The target is a glycosyltransferase from Lactiplantibacillus plantarum, or possibly one domain of it.

Target sequence: MIFVTVGTHEQQFNRLLSAIDNISGKKVLNDKFIIQAGYSTYIPKNCESRQFFSFQEMNKLMDQARIIVTHGGPSSFMMALERKKIPIVVPRQLKYKEHVNNHQLDFVDAVAKEKKNIIPVNEIENLESTLVNYSHIVDNMQSAVTLNNDQFTKHLEGLMWNVLKK

Starting minibinder sequence: MLREIFAGMSREERKRLRKRILELQLELFDLMMDTDDDDDDDDDDDARRRRDFRQRAYEALDQLEEAAMDLE

Folding the sequences together gives this model.
Amino acid sequence: MIFVTVGTHEQQFNRLLSAIDNISGKKVLNDKFIIQAGYSTYIPKNCESRQFFSFQEMNKLMDQARIIVTHGGPSSFMMALERKKIPIVVPRQLKYKEHVNNHQLDFVDAVAKEKKNIIPVNEIENLESTLVNYSHIVDNMQSAVTLNNDQFTKHLEGLMWNVLKK
Amino acid sequence: MLREIFAGMSREERKRLRKRILELQLELFDLMMDTDDDDDDDDDDDARRRRDFRQRAYEALDQLEEAAMDLE
């Protein structure tokens, strides 16, 4: 199952909902899609959707989801990270009139660059390939982290060895 | 009320404030990620303190996001 949330903000996120609905209709994925639509006006044809889920329902859906897709609100994608799941994060953008500024875009970009623990999708055209290739993308992210830890460990060992020789 | 206060600020003042909000959200996000890595402690009081901290941190993230939503 793939869980999608646009959060609870008044701002519509129809760009995300329509893209998800189209991808679900193509049947390129075997997963069912469940959407928290918030105040968005687009009505999905190929997905189960509800305006809001209770906190308990949200937790259950995030526990069950293979892939979690969120808007750029920190609370929403932090819930996925707490479950050790790498979320796909689609930030609202000023140019699409989804927000009054680019705050979500700026925050998501900073987290993605520094932590490398989320998959940002700024251009909706990349969402389908990201969903289809999710397992491969996550595997590559985990491999990169392991390699960096090994390099850090080897550097520390080298420093400690130099101190002991003296 | 916040929208009225923000509307009285200059464009440069609003830009600086939003940048500060972004920095606070990043600092708080990092703190939440650090505390999330410690979860299987037998001390029930420590587990309760971590849940209380996390709940307040989520509330702070939401309030900072709401403040950023009022800055044009």
């Amino acid at each position: 199952m793939i869980f999608v949330t646009v959060g609870t903000h008044e701002q519509q996120f129809n760009r995300l909902l329509s893209a998800i609905d189209n991808i679900s209709g193509k049947k390129v994925l075997n997963d069912k899609f469940i959407i928290q639509a918030g105040y968005s006006t687009y009505i999905p044809k190929n997905c189960e959707s509800r305006q809001f889920f209770s906190f308990q329902e949200m937790n259950k859906l995030m526990d069950q989801a293979r892939i979690i897709v969120t808007h750029g609100g920190p609370s929403s994608f932090m819930m996925a990270l707490e479950r050790k799941k790498i979320p796909i994060v689609v930030p609202r953008q000023l140019k699409y009139k989804e927000h009054v500024n680019n705050h979500q875009l700026d925050f998501v970009d900073a987290v993605a660059k520094e932590k490398k623990n989320i998959i940002p999708v700024n251009e909706i055209e990349n969402l389908e390939s990201t969903l289809v290739n999710y397992s491969h993308i996550v595997d590559n992210m985990q491999s990169a982290v392991t390699l960096n830890n090994d390099q850090f460990t080897k550097h520390l060992e080298g420093l400690m060895w130099n101190v002991l020789k003296k | 009320m916040l929208r009225e206060i923000f509307a009285g600020m200059s464009r440069e003042e609003r830009k600086r404030l939003r940048k500060r909000i972004l920095e606070l959200q990043l600092e708080l996000f990092d703190l939440m990620m650090d505390t999330d890595d410690d979860d299987d402690d037998d001390d029930d009081d420590d587990a309760r303190r971590r849940r209380d901290f996390r709940q307040r941190a989520y509330e702070a993230l939401d309030q900072l996001e709401e403040a950023a939503m009022d800055l044009e």

All structures and binding outcomes here are computed predictions, and none has been measured in an experiment.

Q: What do the binder swaps Q25E and L26M do to the starting design?

A: Predicted binding is essentially unchanged, so the start remains the running best. On the binder's second helix, E25 keeps glutamine's hydrogen bond to target H103 and its packing on H103 and F107. M26 adds target V111 to leucine's contacts with F107 and A110. Binder R18, however, loses its hold on target H103 and D106, which may cancel any gain.

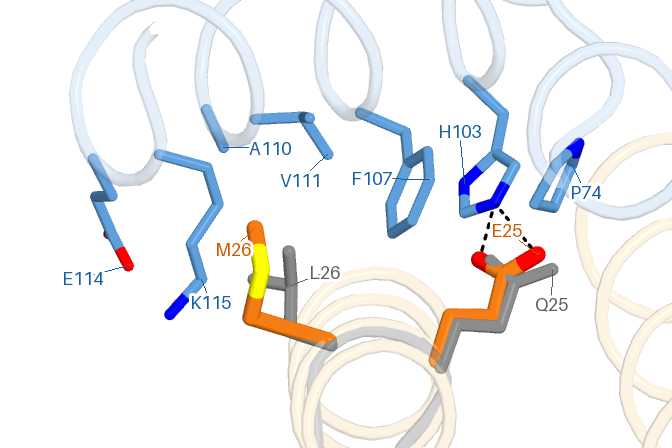
Q25E and L26M near target H103, F107, A110 and V111, with old side chains gray, new ones orange and target residues blue. Each close-up shows one of several predicted models, with close polar atoms joined by dashes; the text counts only contacts that most of the models share.

Q: How does the start respond to Q25S and L61W?

A: Computed binding goes down, and neither swap is kept. S25 still touches target F107 but seems too short to reach H103. On the third helix, W61 adds target M78 to leucine's contact with P74. The binder shifts, and its R18 lets go of target H103 and D106. Either the lost reach or the added bulk could be responsible.

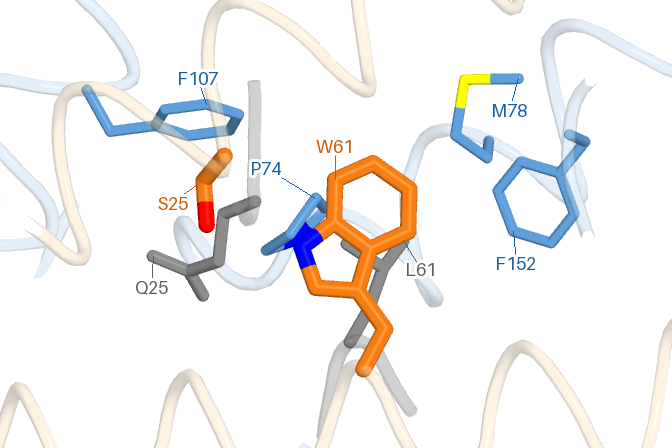
Q25S and L61W beside target P74, M78 and F107.

Q: What follows from combining F29I, M32L and Y58F?

A: Predicted binding is reduced, so the start stands. Binder F29 lies in a hydrophobic patch of target F77, M78, L81, F107 and V111, and isoleucine misses L81 and V111. L32 keeps target M78 and adds F152. F58 packs as tyrosine did but lacks the hydroxyl that bonded to target E82. The pose moves, and the three effects cannot be separated.

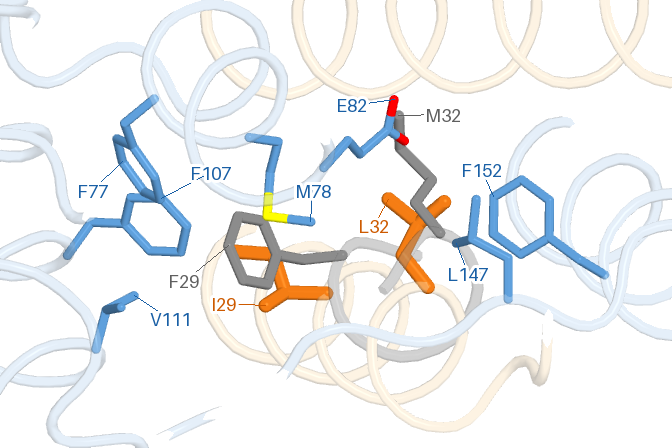
F29I and M32L near target F77, M78, F107 and F152.

Q: What happens with E65Y and M69L on the third helix?

A: Computed binding drops sharply, and the variant is discarded. Binder E65 had packed on target P74 and hydrogen-bonded to Q104, while M69 lay against target H9 and H99. A bulky ring or a shorter, branched chain may fit poorly here, but the variant has no reliable placement from which to judge.

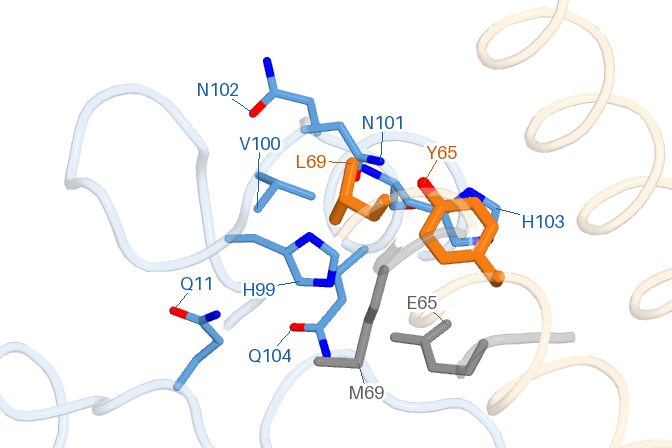
E65Y and M69L overlaid on the earlier pose, near target H99, H103 and Q104.

Q: And the charge reversals R18E and E65K?

A: Predicted binding is greatly reduced, with no dependable pose, and the start stays. Binder R18, on the second helix, had formed a salt bridge with target D106, which glutamate would be expected to repel. Lysine at 65 cannot accept a hydrogen bond as glutamate can from target Q104. Either change could hurt.

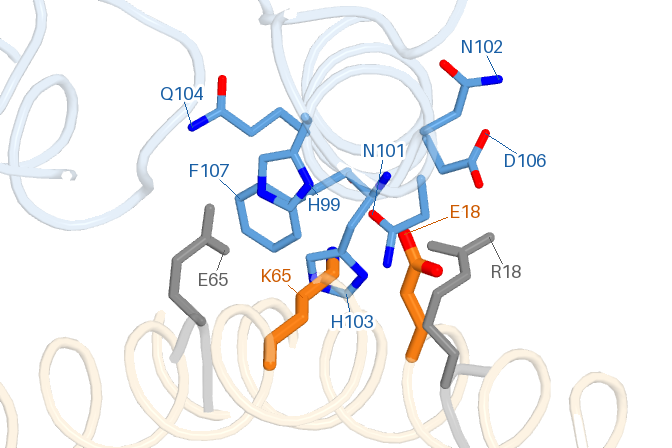
R18E and E65K overlaid on the earlier pose, near target H103, Q104 and D106.

Q: How does a variant with L17M, Q25E, L26M and D36I fare?

A: Predicted binding is improved, and all four swaps enter the running best. E25 and M26 repeat their earlier contacts, and since that pair alone was neutral, the other swaps probably matter. Position 17 makes no stable contact with either side chain. At the end of the second helix, I36 trades aspartate's salt bridge with target K84 for packing on E82. This may extend the nonpolar face, though no variant isolates it.

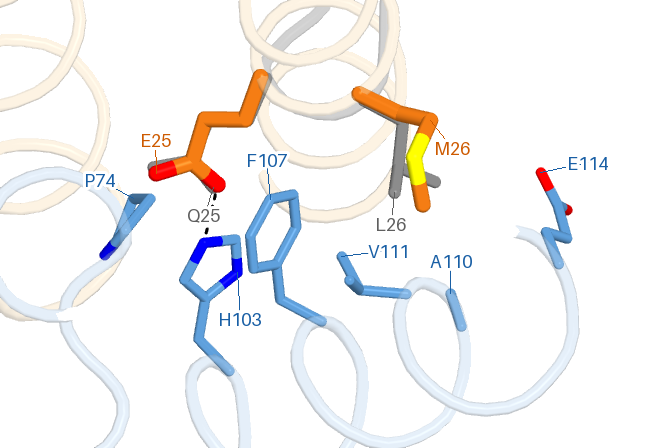
Q25E and L26M against target H103, F107, A110 and V111.

Q: What do M32H, D40S and E65Y do to this running best?

A: Computed binding falls steeply, the pose becomes uncertain, and nothing is kept. Histidine puts a polar ring where binder M32 touched target M78. Tyrosine displaces a glutamate that here bonds to target H9 and Q104, while loop residue D40 had no lasting contact. E65Y has now appeared in two large declines, which makes it a suspect.

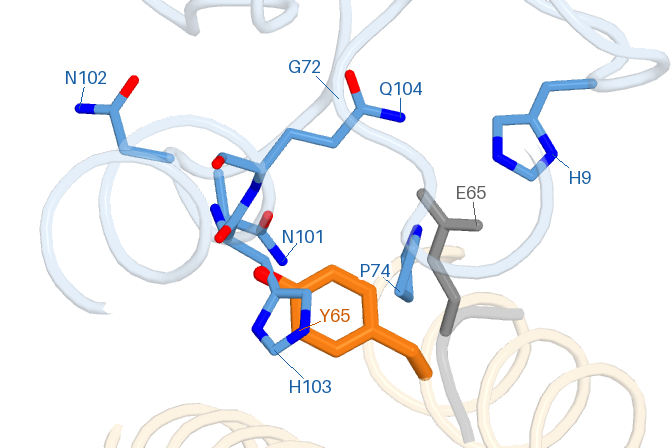
E65Y overlaid on the earlier pose, among target H9, P74 and Q104.

Q: What is the effect of M33L with A68V?

A: Computed binding goes up, and both swaps are carried forward. On the second helix, L33 keeps methionine's contacts with target M78 and L81 and adds K115. V68, on the third, packs on target H103 as alanine did but loses a backbone hydrogen bond to N101. As the pose shifts, binder R18 and D38 form salt bridges with target D106 and K84, while binder E65 loses its bond to Q104. Snugger nonpolar packing is a plausible cause, though neither swap can be credited alone.

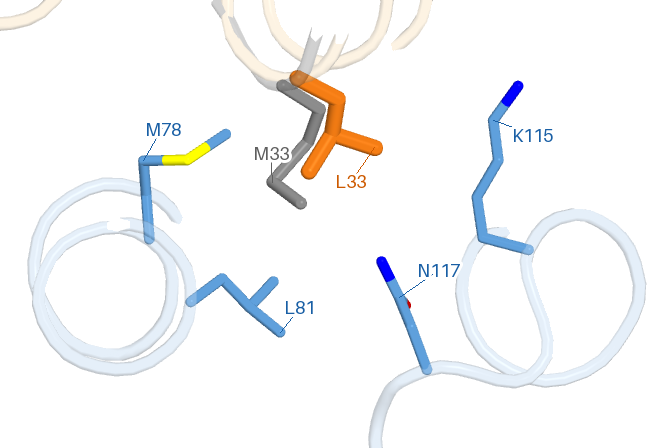
M33L beside target M78, L81 and K115.

Q: How do D62A, E65L, V68L and E72R work out together?

A: Predicted binding is far lower, and the running best holds. Alanine cannot make binder D62's hydrogen bond to target S75. Leucines replace E65, against target P74, and the smaller V68, against H103. Arginine reverses the terminal side chain's charge beside target V100 and N101. With no trustworthy model of the complex, blame cannot be divided.

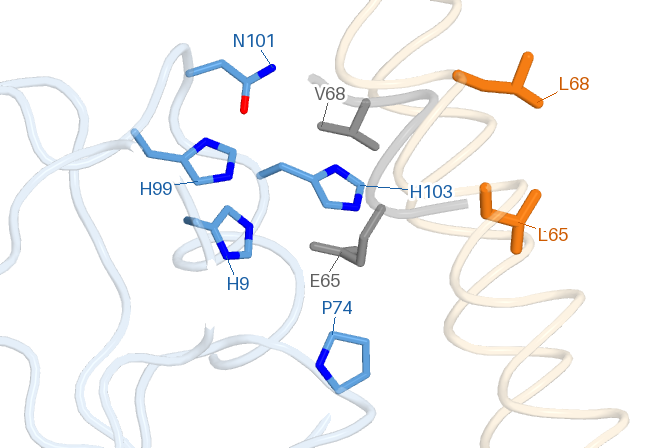
E65L and V68L overlaid on the earlier pose, near target P74, N101 and H103.

Q: What about D30H, L31I, D38K and L61M?

A: Computed binding goes down, so these are left behind. On the second helix, H30 gives up a salt bridge with target K115 for a hydrogen bond to E114 and some packing, and I31 touches target L156. In the loop, K38 loses aspartate's salt bridge with target K84, although binder D37 takes it over. M61 packs on target P74 as leucine did. The new contacts may not repay the lost charge pairing at 30.

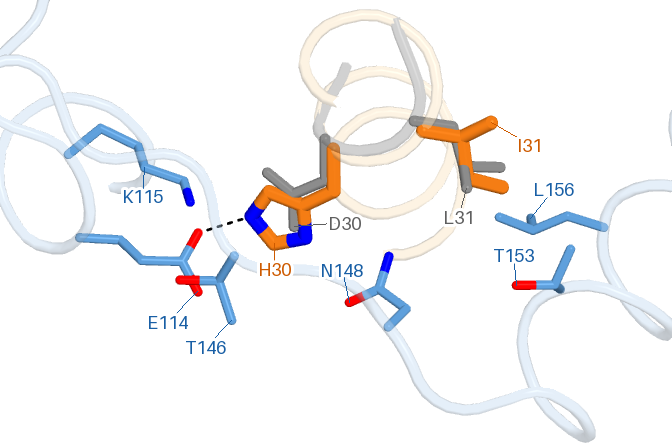
D30H and L31I near target E114, K115, N148 and L156.

Q: Where do L22G, R54M and E72P lead?

A: Predicted binding is improved, making this variant the running best. Binder L22, on the second helix, had packed on target H103, D106 and F107, whereas glycine only grazes H103 and F107. M54, on the third, loses arginine's salt bridge with target E82, and P72 just brushes target V100. These losses do not explain the gain. The binder does resettle, with the backbones of its V68 and L71 bonding to target N101, so less bulk may permit a better seat.

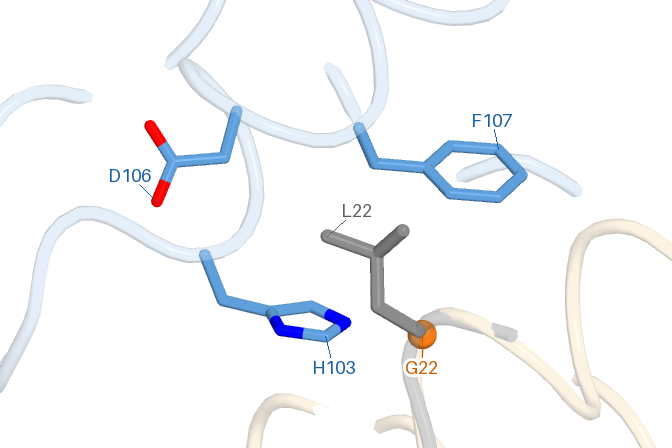
L22G next to target H103, D106 and F107.

Q: What comes of G22N, D30A, D39N and M54Y?

A: Computed binding plunges, no convincing pose emerges, and the swaps are dropped. Asparagine adds a polar group near target H103 and F107, alanine removes the salt bridge to target K115, and tyrosine adds bulk near target E82. Loop residue D39 had no regular partner. Binder D30 has now been replaced in two declines, though never alone.

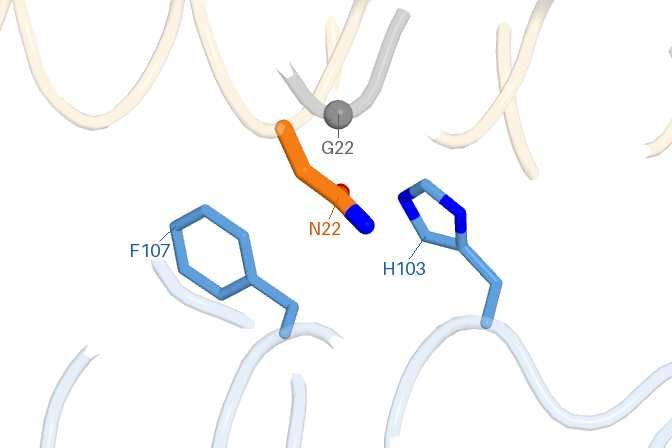
G22N overlaid on the earlier pose, beside target H103 and F107.

Q: How does the running best take F29V and R56A?

A: Predicted binding is about level, and the running best is retained. Binder F29 covered target F77, M78, L81 and V111, while valine reaches only M78. Position 56 makes no steady contact either way. In the shifted pose, binder I36, M54 and Y58 gain contacts with target K84, E82 and the M78 backbone respectively, perhaps compensating for the ring.

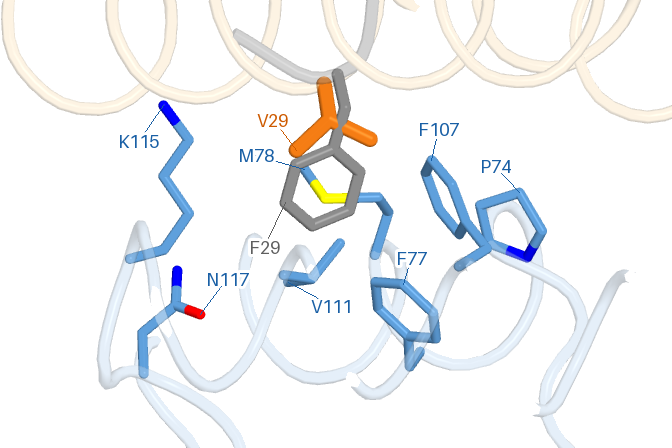
F29V facing target F77, M78, F107 and V111.

Q: What do V68H, M69E and P72M do near the binder's C-terminus?

A: Computed binding goes down a long way, and the variant is set aside. H68 hydrogen-bonds to target N101 and H103, E69 bonds to the H9 and H99 that methionine packed against, and M72 rests on target V100. The pose shifts, and binder R18 and L71 lose their contacts with target N101. New hydrogen bonds may not cover the cost of stripping water from polar groups that replace nonpolar ones.

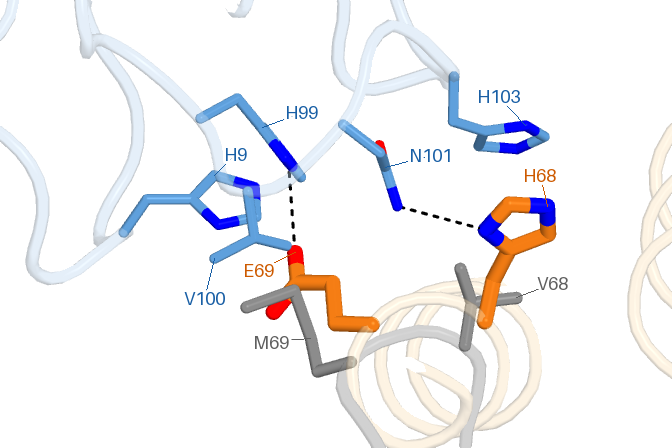
V68H and M69E among target H9, H99, N101 and H103.

Q: What results from E25D, M32L and L71M?

A: Predicted binding is much reduced and the placement is unreliable, so the running best continues. Aspartate keeps binder E25's charge but is one carbon shorter, perhaps too short to bond to target H103. Leucine changes the shape presented to target M78. Binder L71 bonded to target N101 through its backbone, so any side-chain effect there is unclear.

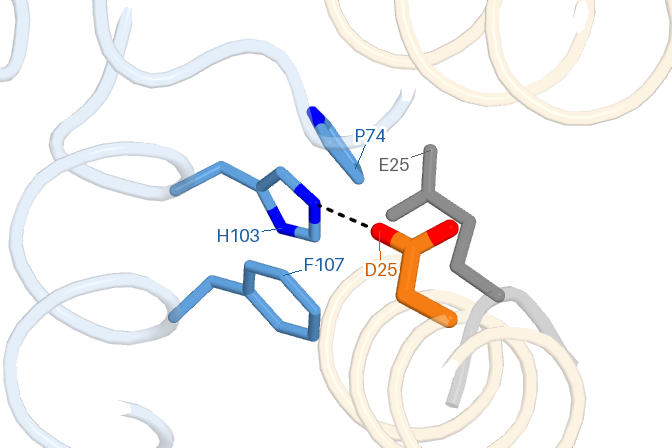
E25D near target P74, H103 and F107.

Q: What changes with F29L and I36V?

A: Computed binding stays about the same, and neither swap is adopted. L29 keeps target F77 and M78, exchanging L81 and V111 for P74 and F107. The smaller V36 keeps target E82 but loses L81. The hydrophobic patch appears to accept an aliphatic side chain in place of the ring.

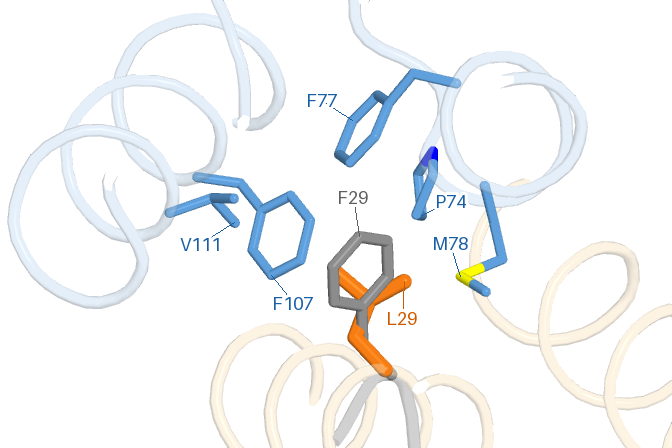
F29L against target P74, F77, M78 and F107.

Q: How do R18V, E25I, I36V and L71M compare with the running best?

A: Predicted binding is far weaker, without a credible pose, and none is kept. Valine shortens the side chain that reached target N101, and isoleucine cannot make binder E25's hydrogen bond to target H103. I36V was tolerated alongside F29L, so it is a less likely cause. L71M again accompanies a large decline, both times with a swap at 25.

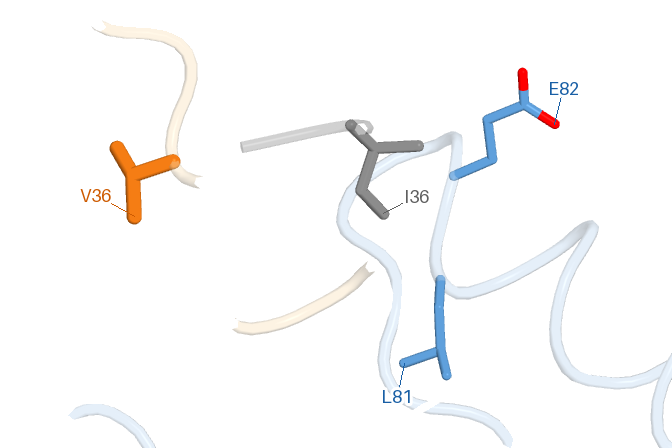
I36V overlaid on the earlier pose, beside target L81 and E82.

Q: What does pairing S10P with F29V do?

A: Predicted binding is effectively unchanged, leaving the running best in place. Binder loop position 10 has no steady target contact before or after. V29 again touches only target M78, and as the pose shifts, binder Y58 again bonds to that residue's backbone. The repeat suggests this design can adjust to a smaller side chain at 29.

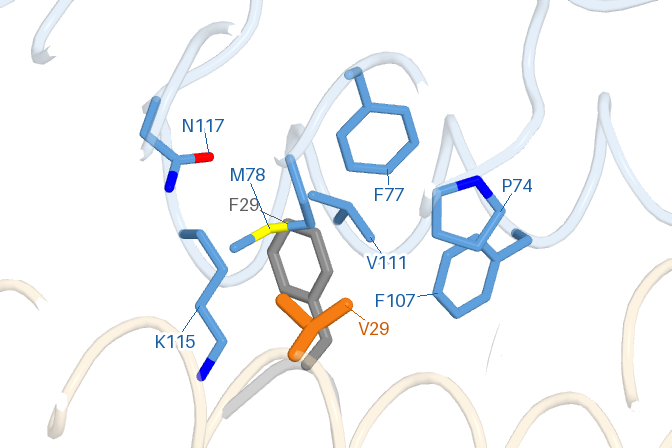
F29V near target F77, M78, F107 and V111.

Q: What is the outcome of M9L and D37A?

A: Computed binding holds roughly steady, and the swaps are not taken up. Neither binder position, 9 in a loop or 37 at the end of the second helix, touches the target consistently in either version. The pose moves, but little effect is expected from residues outside the interface.

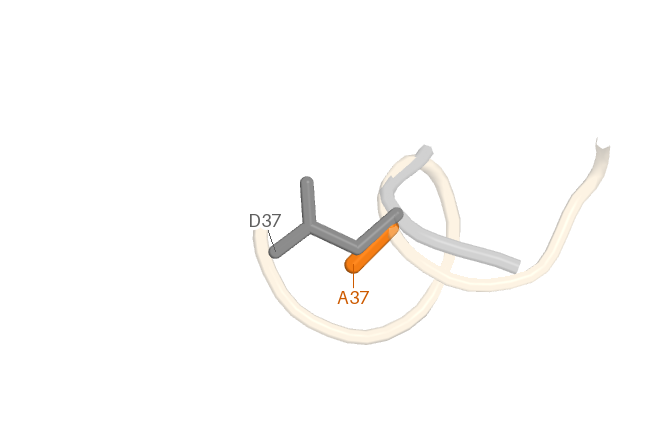
D37A, with no target residue close enough to be drawn.

The best design overall carries L17M, L22G, Q25E, L26M, M33L, D36I, R54M, A68V and E72P. Its interface is confidently modelled, and its predicted binding is far better than the start's.

Final sequence: MLREIFAGMSREERKRMRKRIGELEMELFDLMLDTIDDDDDDDDDDARRRRDFMQRAYEALDQLEEAVMDLP

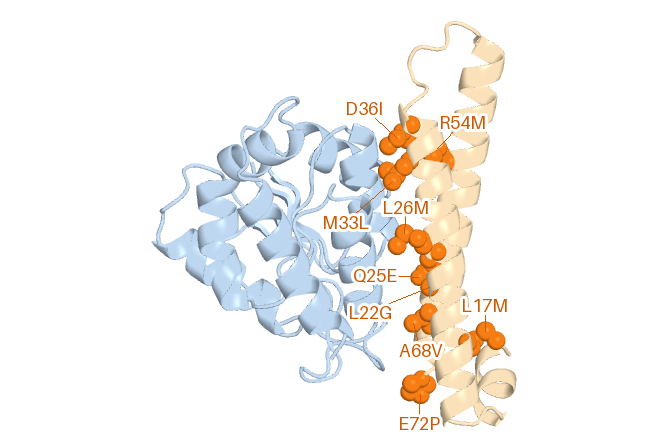
The final complex, with the target pale blue, the binder pale orange and side chains that differ from the start shown as orange spheres.

The predictions favor a nonpolar face on the binder's second helix, with M26, F29, M32, L33 and I36 covering target F77, M78, L81, F107, A110 and V111. Position 29 tolerates leucine or valine in this design, whereas every variant replacing M32 has lower computed binding. Beside that face, they favor a long polar side chain at 25, glutamate or glutamine, for target H103, and aspartate at 30 for target K115. Glycine is accommodated at 22.

On the third helix, the favored arrangement has Y58 packing on target M78 and M79 and bonding to E82, D62 bonding to target S75, and L61 and E65 resting on target P74. Compact, nonpolar V68 meets target H103, M69 meets target H9 and H99, and the backbone at 68 and 71 bonds to target N101. The starting salt bridges to target E82, K84 and D106 appear dispensable.

The predictions argue against shortening position 25 or making it nonpolar, removing the acid at 30 or 65, enlarging 61 or 68, and putting polar side chains at 32, 68 or 69. Each of these swaps comes with others, so the warnings are inferences from combinations.